A tyrosine on an exposed strand marks this site on a PqqD family protein from Pseudonocardiaceae, beside a helix that mixes acidic and hydrophobic side chains. The binder is a nanobody. All structures and binding effects here come from computation, and none is an experimental result.

Target sequence: MSEYYELAEHVVRRPTTSGLTMLFDRRKGVMYELNETASAVVDLLAEGTDGNDELVTALAEQFDADPEEIRGDVQAMLADFTSDGLVAVREAHKVV

Starting nanobody: EVQLVESGGGLVQAGGSLRLSCVASGIEKSKSKPAWYRQPPGNERDWVATIGKFYIKMADSVKGRFTVSRDNAKNTLYLQMNSLEPEDTATYYCWDKRNKIWGQGTLVTVSS

Co-folded model of the target and the binder:
Amino acid sequence: MSEYYELAEHVVRRPTTSGLTMLFDRRKGVMYELNETASAVVDLLAEGTDGNDELVTALAEQFDADPEEIRGDVQAMLADFTSDGLVAVREAHKVV
Amino acid sequence: EVQLVESGGGLVQAGGSLRLSCVASGIEKSKSKPAWYRQPPGNERDWVATIGKFYIKMADSVKGRFTVSRDNAKNTLYLQMNSLEPEDTATYYCWDKRNKIWGQGTLVTVSS
């Protein structure tokens, strides 16, 4: 897969007091309280880790988990985020 | 047969708390995104919260006051409502998108 992902411009990211990440969609007025895995994905996207394989690698290391299970969760999560308008999918782009 | 049954509604004073339950029967668990809606008297049904695998979605109007949770072993969705305001007065419904069914609703009345 050569898809890349980025947080939508209208989405605001805030840390929670429990150390997780909250998103606010300014267009819809909707708050999202993310779990640990989703928080990690969103934080990685905001930091510039935007490819599927890169996300899976970082998450498998962070959670000390089976990369194949992580890959499934990452794919499902990004599809869900995209469907809700929180994340945009981009075509392959040149790395500088 | 698929059914959703809400309970826990009642009369409560402003500033109080209630916990609503939605018990699901006959529903297969796969890809379910259960949700709470509410319908204030004389108004349209408004979305309140949805619980998914990776995140909880909540309307801005209930942020910090309402919490959603789920007990999968009991097929039960909960809505914990704290710091209730008269504006929260409504019939509260649970919704199952997969089966496209509503519960019958439970009335919450918040008095000032």
């Amino acid at each position: 897969m050569s898809e890349y992902y980025e947080l939508a411009e209208h989405v605001v990211r805030r840390p929670t007091t429990s150390g997780l990440t909250m998103l606010f969609d300014r267009r819809k007025g909707v708050m999202y309280e993310l779990n640990e895995t989703a928080s990690a994905v969103v934080d990685l996207l905001a930091e510039g880790t935007d490819g599927n394989d890169e996300l899976v690698t970082a998450l498998a290391e962070q959670f000390d988990a089976d990369p194949e299970e992580i890959r499934g969760d990452v794919q499902a999560m990004l599809a869900d985020f995209t469907s809700d308008g929180l994340v945009a999918v981009r075509e392959a782009h040149k790395v500088v | 047969e698929v059914q959703l049954v809400e309970s826990g509604g009642g009369l409560v004073q402003a500033g109080g708390s209630l916990r609503l339950s939605c018990v699901a029967s006959g529903i297969e668990k796969s890809k379910s995104k259960p949700a709470w809606y509410r319908q204030p008297p004389g108004n349209e049904r408004d979305w309140v919260a949805t619980i998914g695998k990776f995140y909880i979605k909540m309307a801005d109007s209930v942020k910090g006051r309402f919490t959603v949770s789920r007990d999968n072993a009991k097929n039960t969705l909960y809505l914990q409502m704290n710091s209730l305001e008269p504006e929260d007065t409504a019939t509260y419904y649970c919704w199952d998108k997969r089966n496209k069914i509503w519960g019958q609703g439970t009335l919450v009345t918040v008095s000032s």

Numbering runs sequentially along each chain, without an antibody scheme. Each step alters the incumbent, the best nanobody so far.

## Step 1

What follows from changing lysine 33 to arginine and tyrosine 55 to valine?

The pair is predicted to be very harmful. In the incumbent, Lys33 forms a salt bridge with target Asp80, while Tyr55 in CDR2 rests against target Tyr32, Leu34, Asp80 and Phe81 and hydrogen-bonds to Asp84. The variant cannot be placed reliably, perhaps because valine is too short to span that surface.

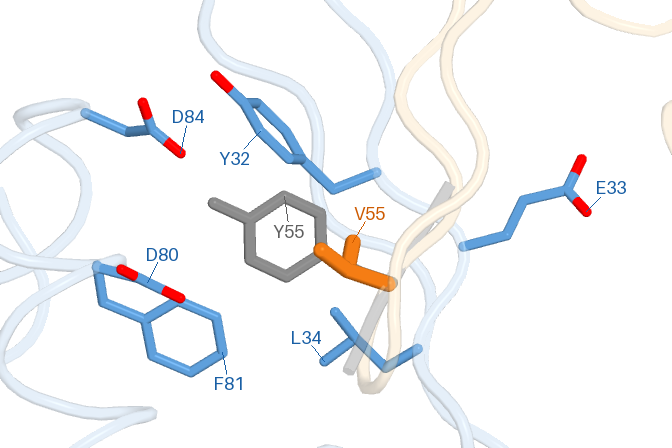
Tyrosine 55 (gray) to valine (orange), with target residues including Tyr32, Leu34 and Phe81 in blue. Throughout, dashed lines are the polar contacts of just the one model drawn; the text counts only contacts that most of the models share.

## Step 2

What about phenylalanine 54 to methionine with tyrosine 55 to methionine?

This variant is predicted to bind far worse, and its placement is uncertain. Binder Phe54 lies against target Asp73, Ala76 and Met77. Methionine is hydrophobic but flexible, and probably a poor substitute for flat rings.

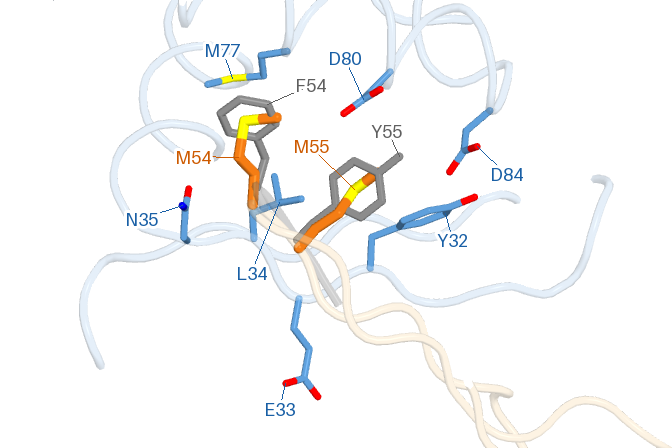
Methionine replacements at binder positions 54 and 55, near target Tyr32, Asn35 and Met77.

## Step 3

How do lysine 53 to tyrosine, tyrosine 55 to methionine and isoleucine 56 to tyrosine fare?

They are expected to reduce affinity sharply, and no dependable complex emerges. Binder Lys53's salt bridge to target Asp73 is no longer possible, and new rings nearby apparently cannot offset the combined losses.

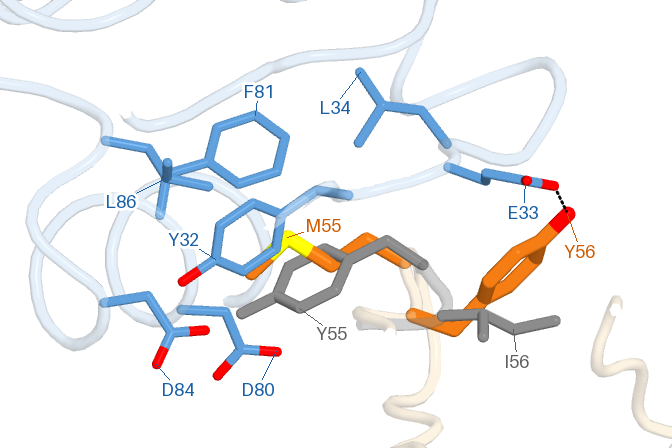
Tyrosine 55 to methionine and isoleucine 56 to tyrosine, near target Tyr32, Glu33 and Phe81.

## Step 4

What comes of phenylalanine 54 to proline, tyrosine 55 to methionine and isoleucine 56 to phenylalanine?

The set is predicted to be very harmful, leaving the binding geometry unresolved. The incumbent's backbone at 54 and 56 hydrogen-bonds to that of target Asn35 and Glu33. Proline, rigid and lacking an amide hydrogen, could disturb this pairing.

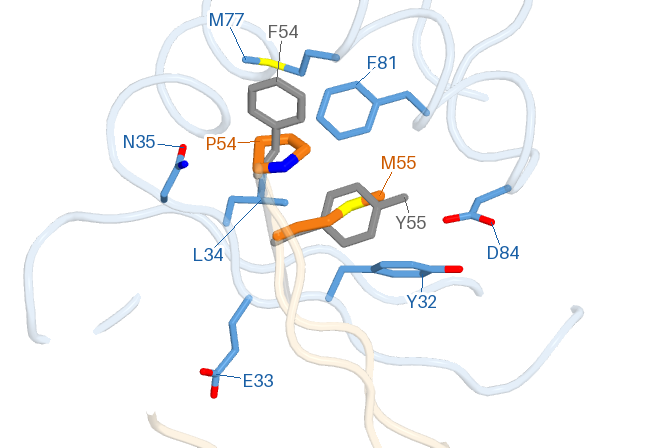
Phenylalanine 54 to proline and tyrosine 55 to methionine, near target Leu34, Asn35 and Met77.

## Step 5

Does the site suit phenylalanine 54 to arginine with tyrosine 55 to arginine?

The variant is predicted to bind far worse and has no trustworthy placement. Although the target helix is acidic, the original rings also cover its Met77 and Phe81, where burying charge is probably costly.

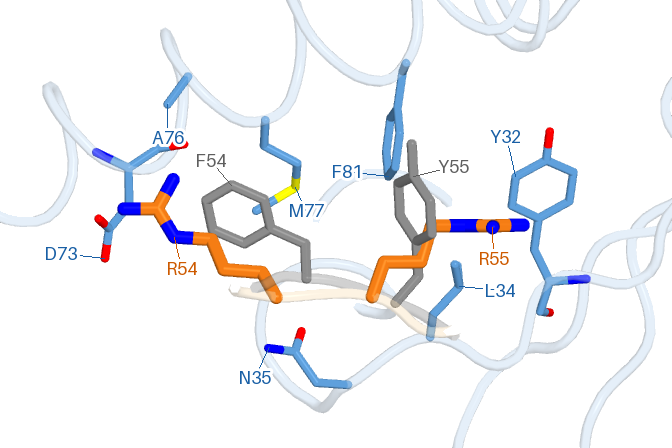
Arginine replacements at binder positions 54 and 55, overlaid on the earlier pose near target Asp73, Met77 and Phe81.

## Step 6

What happens with tyrosine 55 to glutamate, isoleucine 56 to glutamine and lysine 57 to threonine?

These replacements are expected to reduce affinity greatly. Binder Lys57 lies along target Val30 and Tyr32 and pairs with Asp84. No reliable structure results, but removing that positive charge and adding a negative one plausibly invites repulsion.

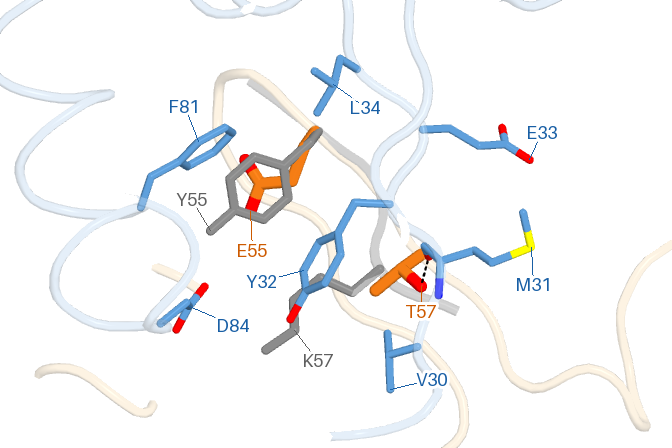
Tyrosine 55 to glutamate and lysine 57 to threonine, near target Val30, Tyr32 and Asp84.

## Step 7

And phenylalanine 54 to leucine with tyrosine 55 to arginine?

This combination is predicted to be very harmful, so the starting design remains the incumbent. The complex is uncertain, but leucine preserves hydrophobic character, whereas arginine would bring charge toward target Leu34 and Phe81.

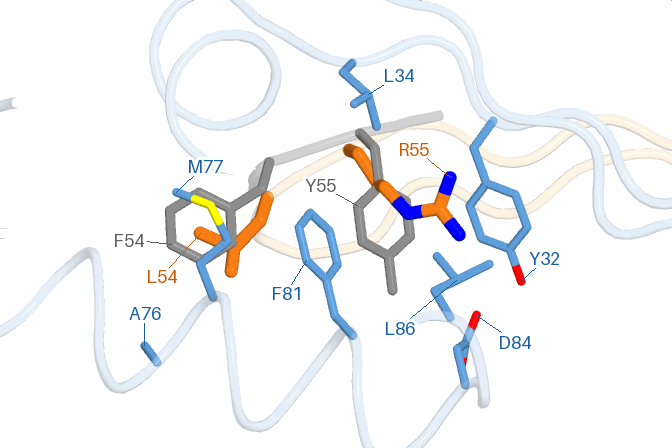
Phenylalanine 54 to leucine and tyrosine 55 to arginine, overlaid on the earlier pose near target Leu34, Met77 and Phe81.

## Step 8

How do serine 30 to glycine, phenylalanine 54 to leucine and methionine 58 to tyrosine fare?

Together they are predicted to be helpful, and all carry forward. Leu54 keeps the backbone bond to target Asn35 and nestles against Asn35, Thr37, Asp73 and Met77. Tyr58 keeps the backbone bond to target Met31 and adds packing against Met31 and Glu33. Position 30 makes no lasting contact.

Binder Tyr55 now touches target Met77 and hydrogen-bonds to Asp80 instead of Asp84, while binder Lys53 loses its bond to Asn35. The added packing may explain the gain, though no replacement is isolated. Leucine's acceptance here points to Arg55 as the problem in step 7.

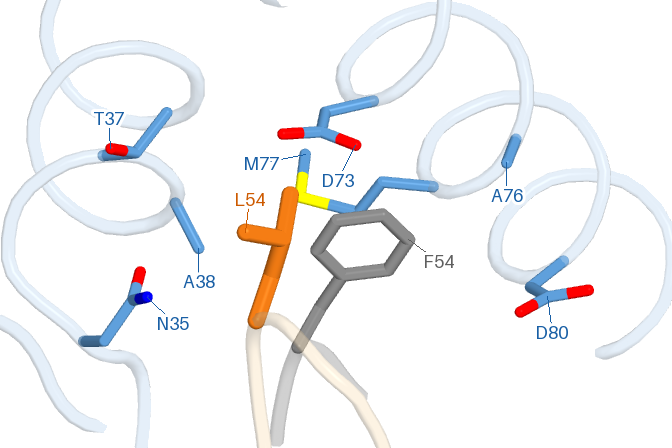
Phenylalanine 54 to leucine, near target Asn35, Thr37, Asp73 and Met77.

## Step 9

What follows from leucine 54 to histidine, tyrosine 55 to leucine and tyrosine 58 to glutamine?

The result is predicted to bind far worse, with no clear docking arrangement. Position 54 becomes more polar beside target Met77, and the rings covering target Phe81 and Met31 disappear. Any of these changes could contribute.

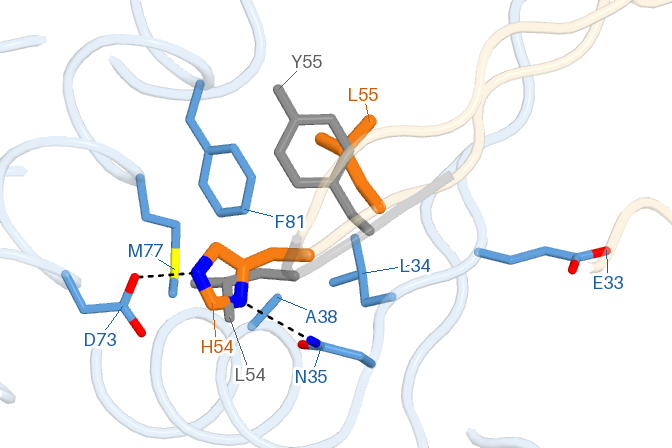
Leucine 54 to histidine and tyrosine 55 to leucine, near target Asn35, Met77 and Phe81.

## Step 10

What about isoleucine 56 to leucine with lysine 57 to glycine?

The pair is expected to reduce affinity steeply, and placement is unreliable even with binder Tyr55 intact. Glycine removes the side chain that meets target Val30, Tyr32 and Asp84, and its flexibility may loosen the neighbouring backbone pairing.

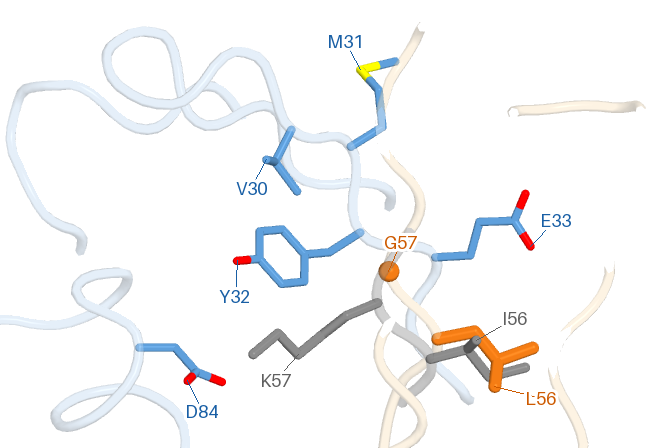
Lysine 57 to glycine and isoleucine 56 to leucine, near target Val30, Tyr32 and Glu33.

## Step 11

Does the site suit glycine 52 to alanine with tyrosine 55 to tryptophan?

This design is predicted to bind better and becomes the incumbent. Trp55 presses against target Tyr32, Asp80 and Phe81, giving up tyrosine's hydrogen bond and its contacts with Leu34 and Met77. Binder Lys33 adds packing against target Asp80. The broader ring may fit well, or Ala52, which has no persistent target contact, may stiffen the loop.

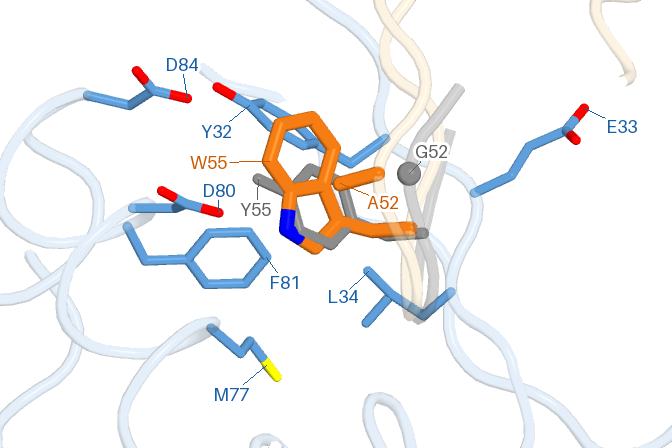
Tyrosine 55 to tryptophan and glycine 52 to alanine, with target Tyr32, Asp80 and Phe81.

## Step 12

What comes of lysine 57 to arginine and tyrosine 58 to arginine?

They are predicted to be very harmful. Arg57 keeps lysine's contacts and adds a hydrogen bond to target Tyr32, and Arg58 gains a salt bridge with target Glu33. However, Tyr58's packing vanishes, as do the backbone bonds from binder positions 58 and 60 to target Met31 and Gly29. That pairing and packing seem to outweigh the new polar contacts.

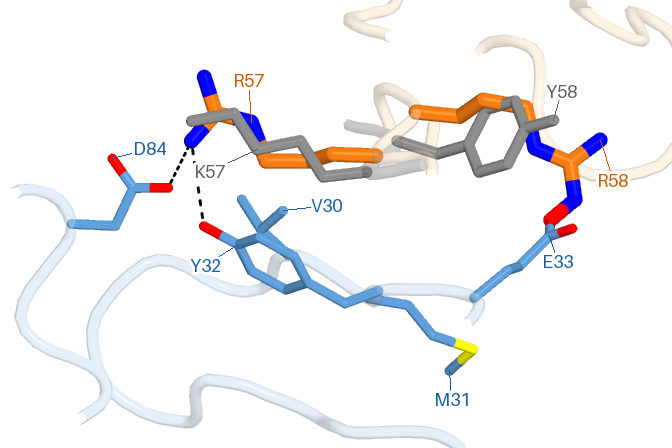
Arginine replacements at binder positions 57 and 58, near target Met31, Glu33 and Asp84.

## Step 13

How do leucine 54 to histidine, tryptophan 55 to asparagine and isoleucine 56 to methionine fare?

The variant is predicted to bind far worse. Backbone bonds at 54 and 56 survive, but Asn55 reaches only target Leu34, and binder Lys33 loses its salt bridge to Asp80. Strand pairing appears insufficient without the surrounding side-chain contacts.

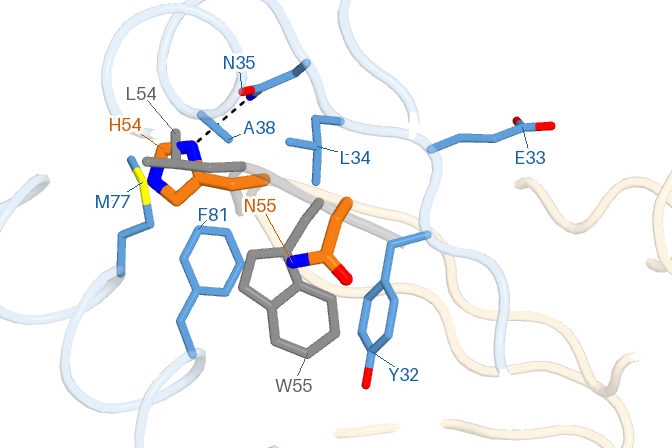
Leucine 54 to histidine and tryptophan 55 to asparagine, near target Tyr32, Leu34 and Phe81.

## Step 14

What happens with tryptophan 55 to tyrosine and lysine 57 to alanine?

The pair is predicted to be harmless but no real gain, so the incumbent stays. Tyr55 covers the hydrophobic patch and hydrogen-bonds to target Asp80. Ala57 still touches target Tyr32 but loses Val30 and the Asp84 salt bridge. That bridge thus looks dispensable here, suggesting that step 10 reflects glycine's flexibility or Leu56.

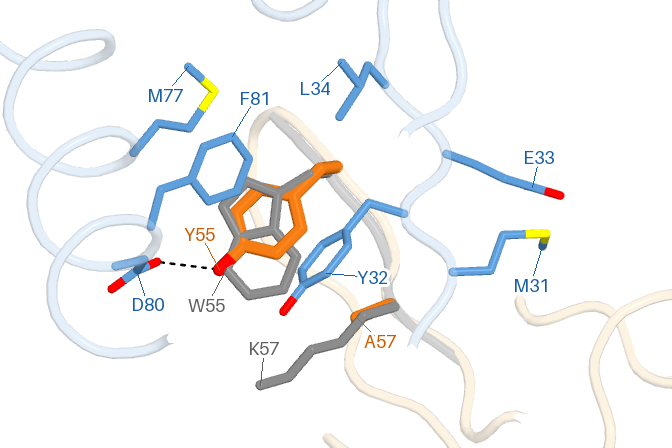
Tryptophan 55 to tyrosine and lysine 57 to alanine, near target Tyr32, Asp80 and Phe81.

## Step 15

And leucine 54 to isoleucine, tryptophan 55 to isoleucine and tyrosine 58 to serine?

These are expected to reduce affinity severely, and they yield no convincing complex. The smaller side chains at 55 and 58 probably cannot replace the rings lying on target Tyr32, Phe81 and Met31.

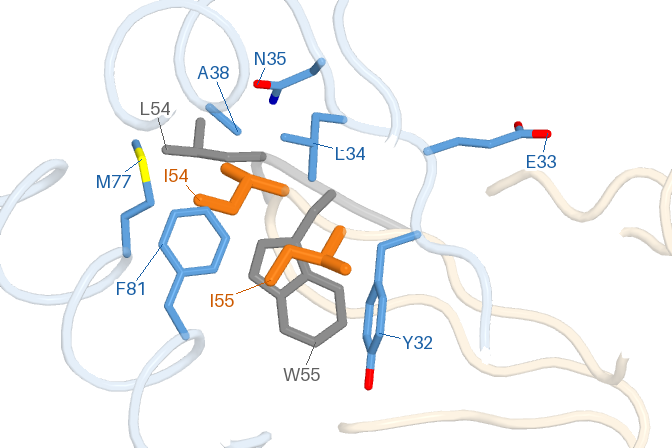
Isoleucine replacements at binder positions 54 and 55, near target Tyr32, Met77 and Phe81.

## Step 16

What follows from isoleucine 56 to serine and asparagine 99 to arginine?

The pair is expected to enhance affinity, and both are kept. Ser56 retains the backbone bond to target Glu33, while position 99 in CDR3 has no stable target contact before or after. Binder Trp55 gains contact with target Leu34, and Tyr58 a hydrogen bond to Glu33. The interface may settle more closely, but the contacts do not reveal which replacement is responsible.

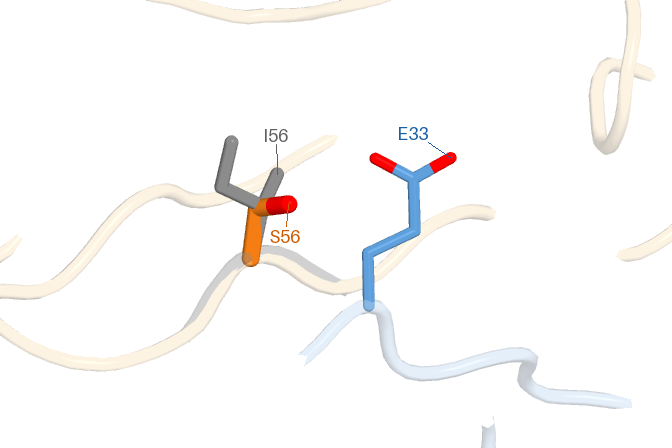
Isoleucine 56 to serine, beside target Glu33.

## The resulting design

The design from step 16 is the best overall, with a confidently modelled interface, and is predicted to bind far better than the start. It carries the new residues Gly30, Ala52, Leu54, Trp55, Ser56, Tyr58 and Arg99.

Final sequence: EVQLVESGGGLVQAGGSLRLSCVASGIEKGKSKPAWYRQPPGNERDWVATIAKLWSKYADSVKGRFTVSRDNAKNTLYLQMNSLEPEDTATYYCWDKRRKIWGQGTLVTVSS

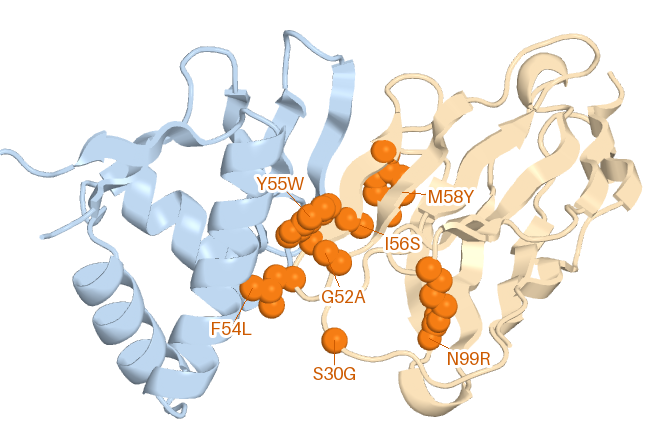
The final complex, with the target pale blue, the binder pale orange and side chains that differ from the start as orange spheres.

What does this target want from a binder?

The predictions favor a strand whose backbone at 54, 56, 58 and 60 pairs with target Asn35, Glu33, Met31 and Gly29. They favor tryptophan or tyrosine at 55, against target Tyr32, Leu34 and Phe81. Every other residue tried there fares far worse, though always alongside other replacements. Leucine suits position 54 beside target Met77, tyrosine suits 58 over target Met31 and Glu33, and 56 can be as small as serine.

Binder lysines 33, 53 and 57 complement target Asp80, Asp73 and Asp84, although alanine is tolerated at 57 alongside Tyr55. The predictions argue against small, aliphatic or charged residues at 55 and against trading backbone bonds for salt bridges, and they suggest caution with proline or glycine within the paired strand.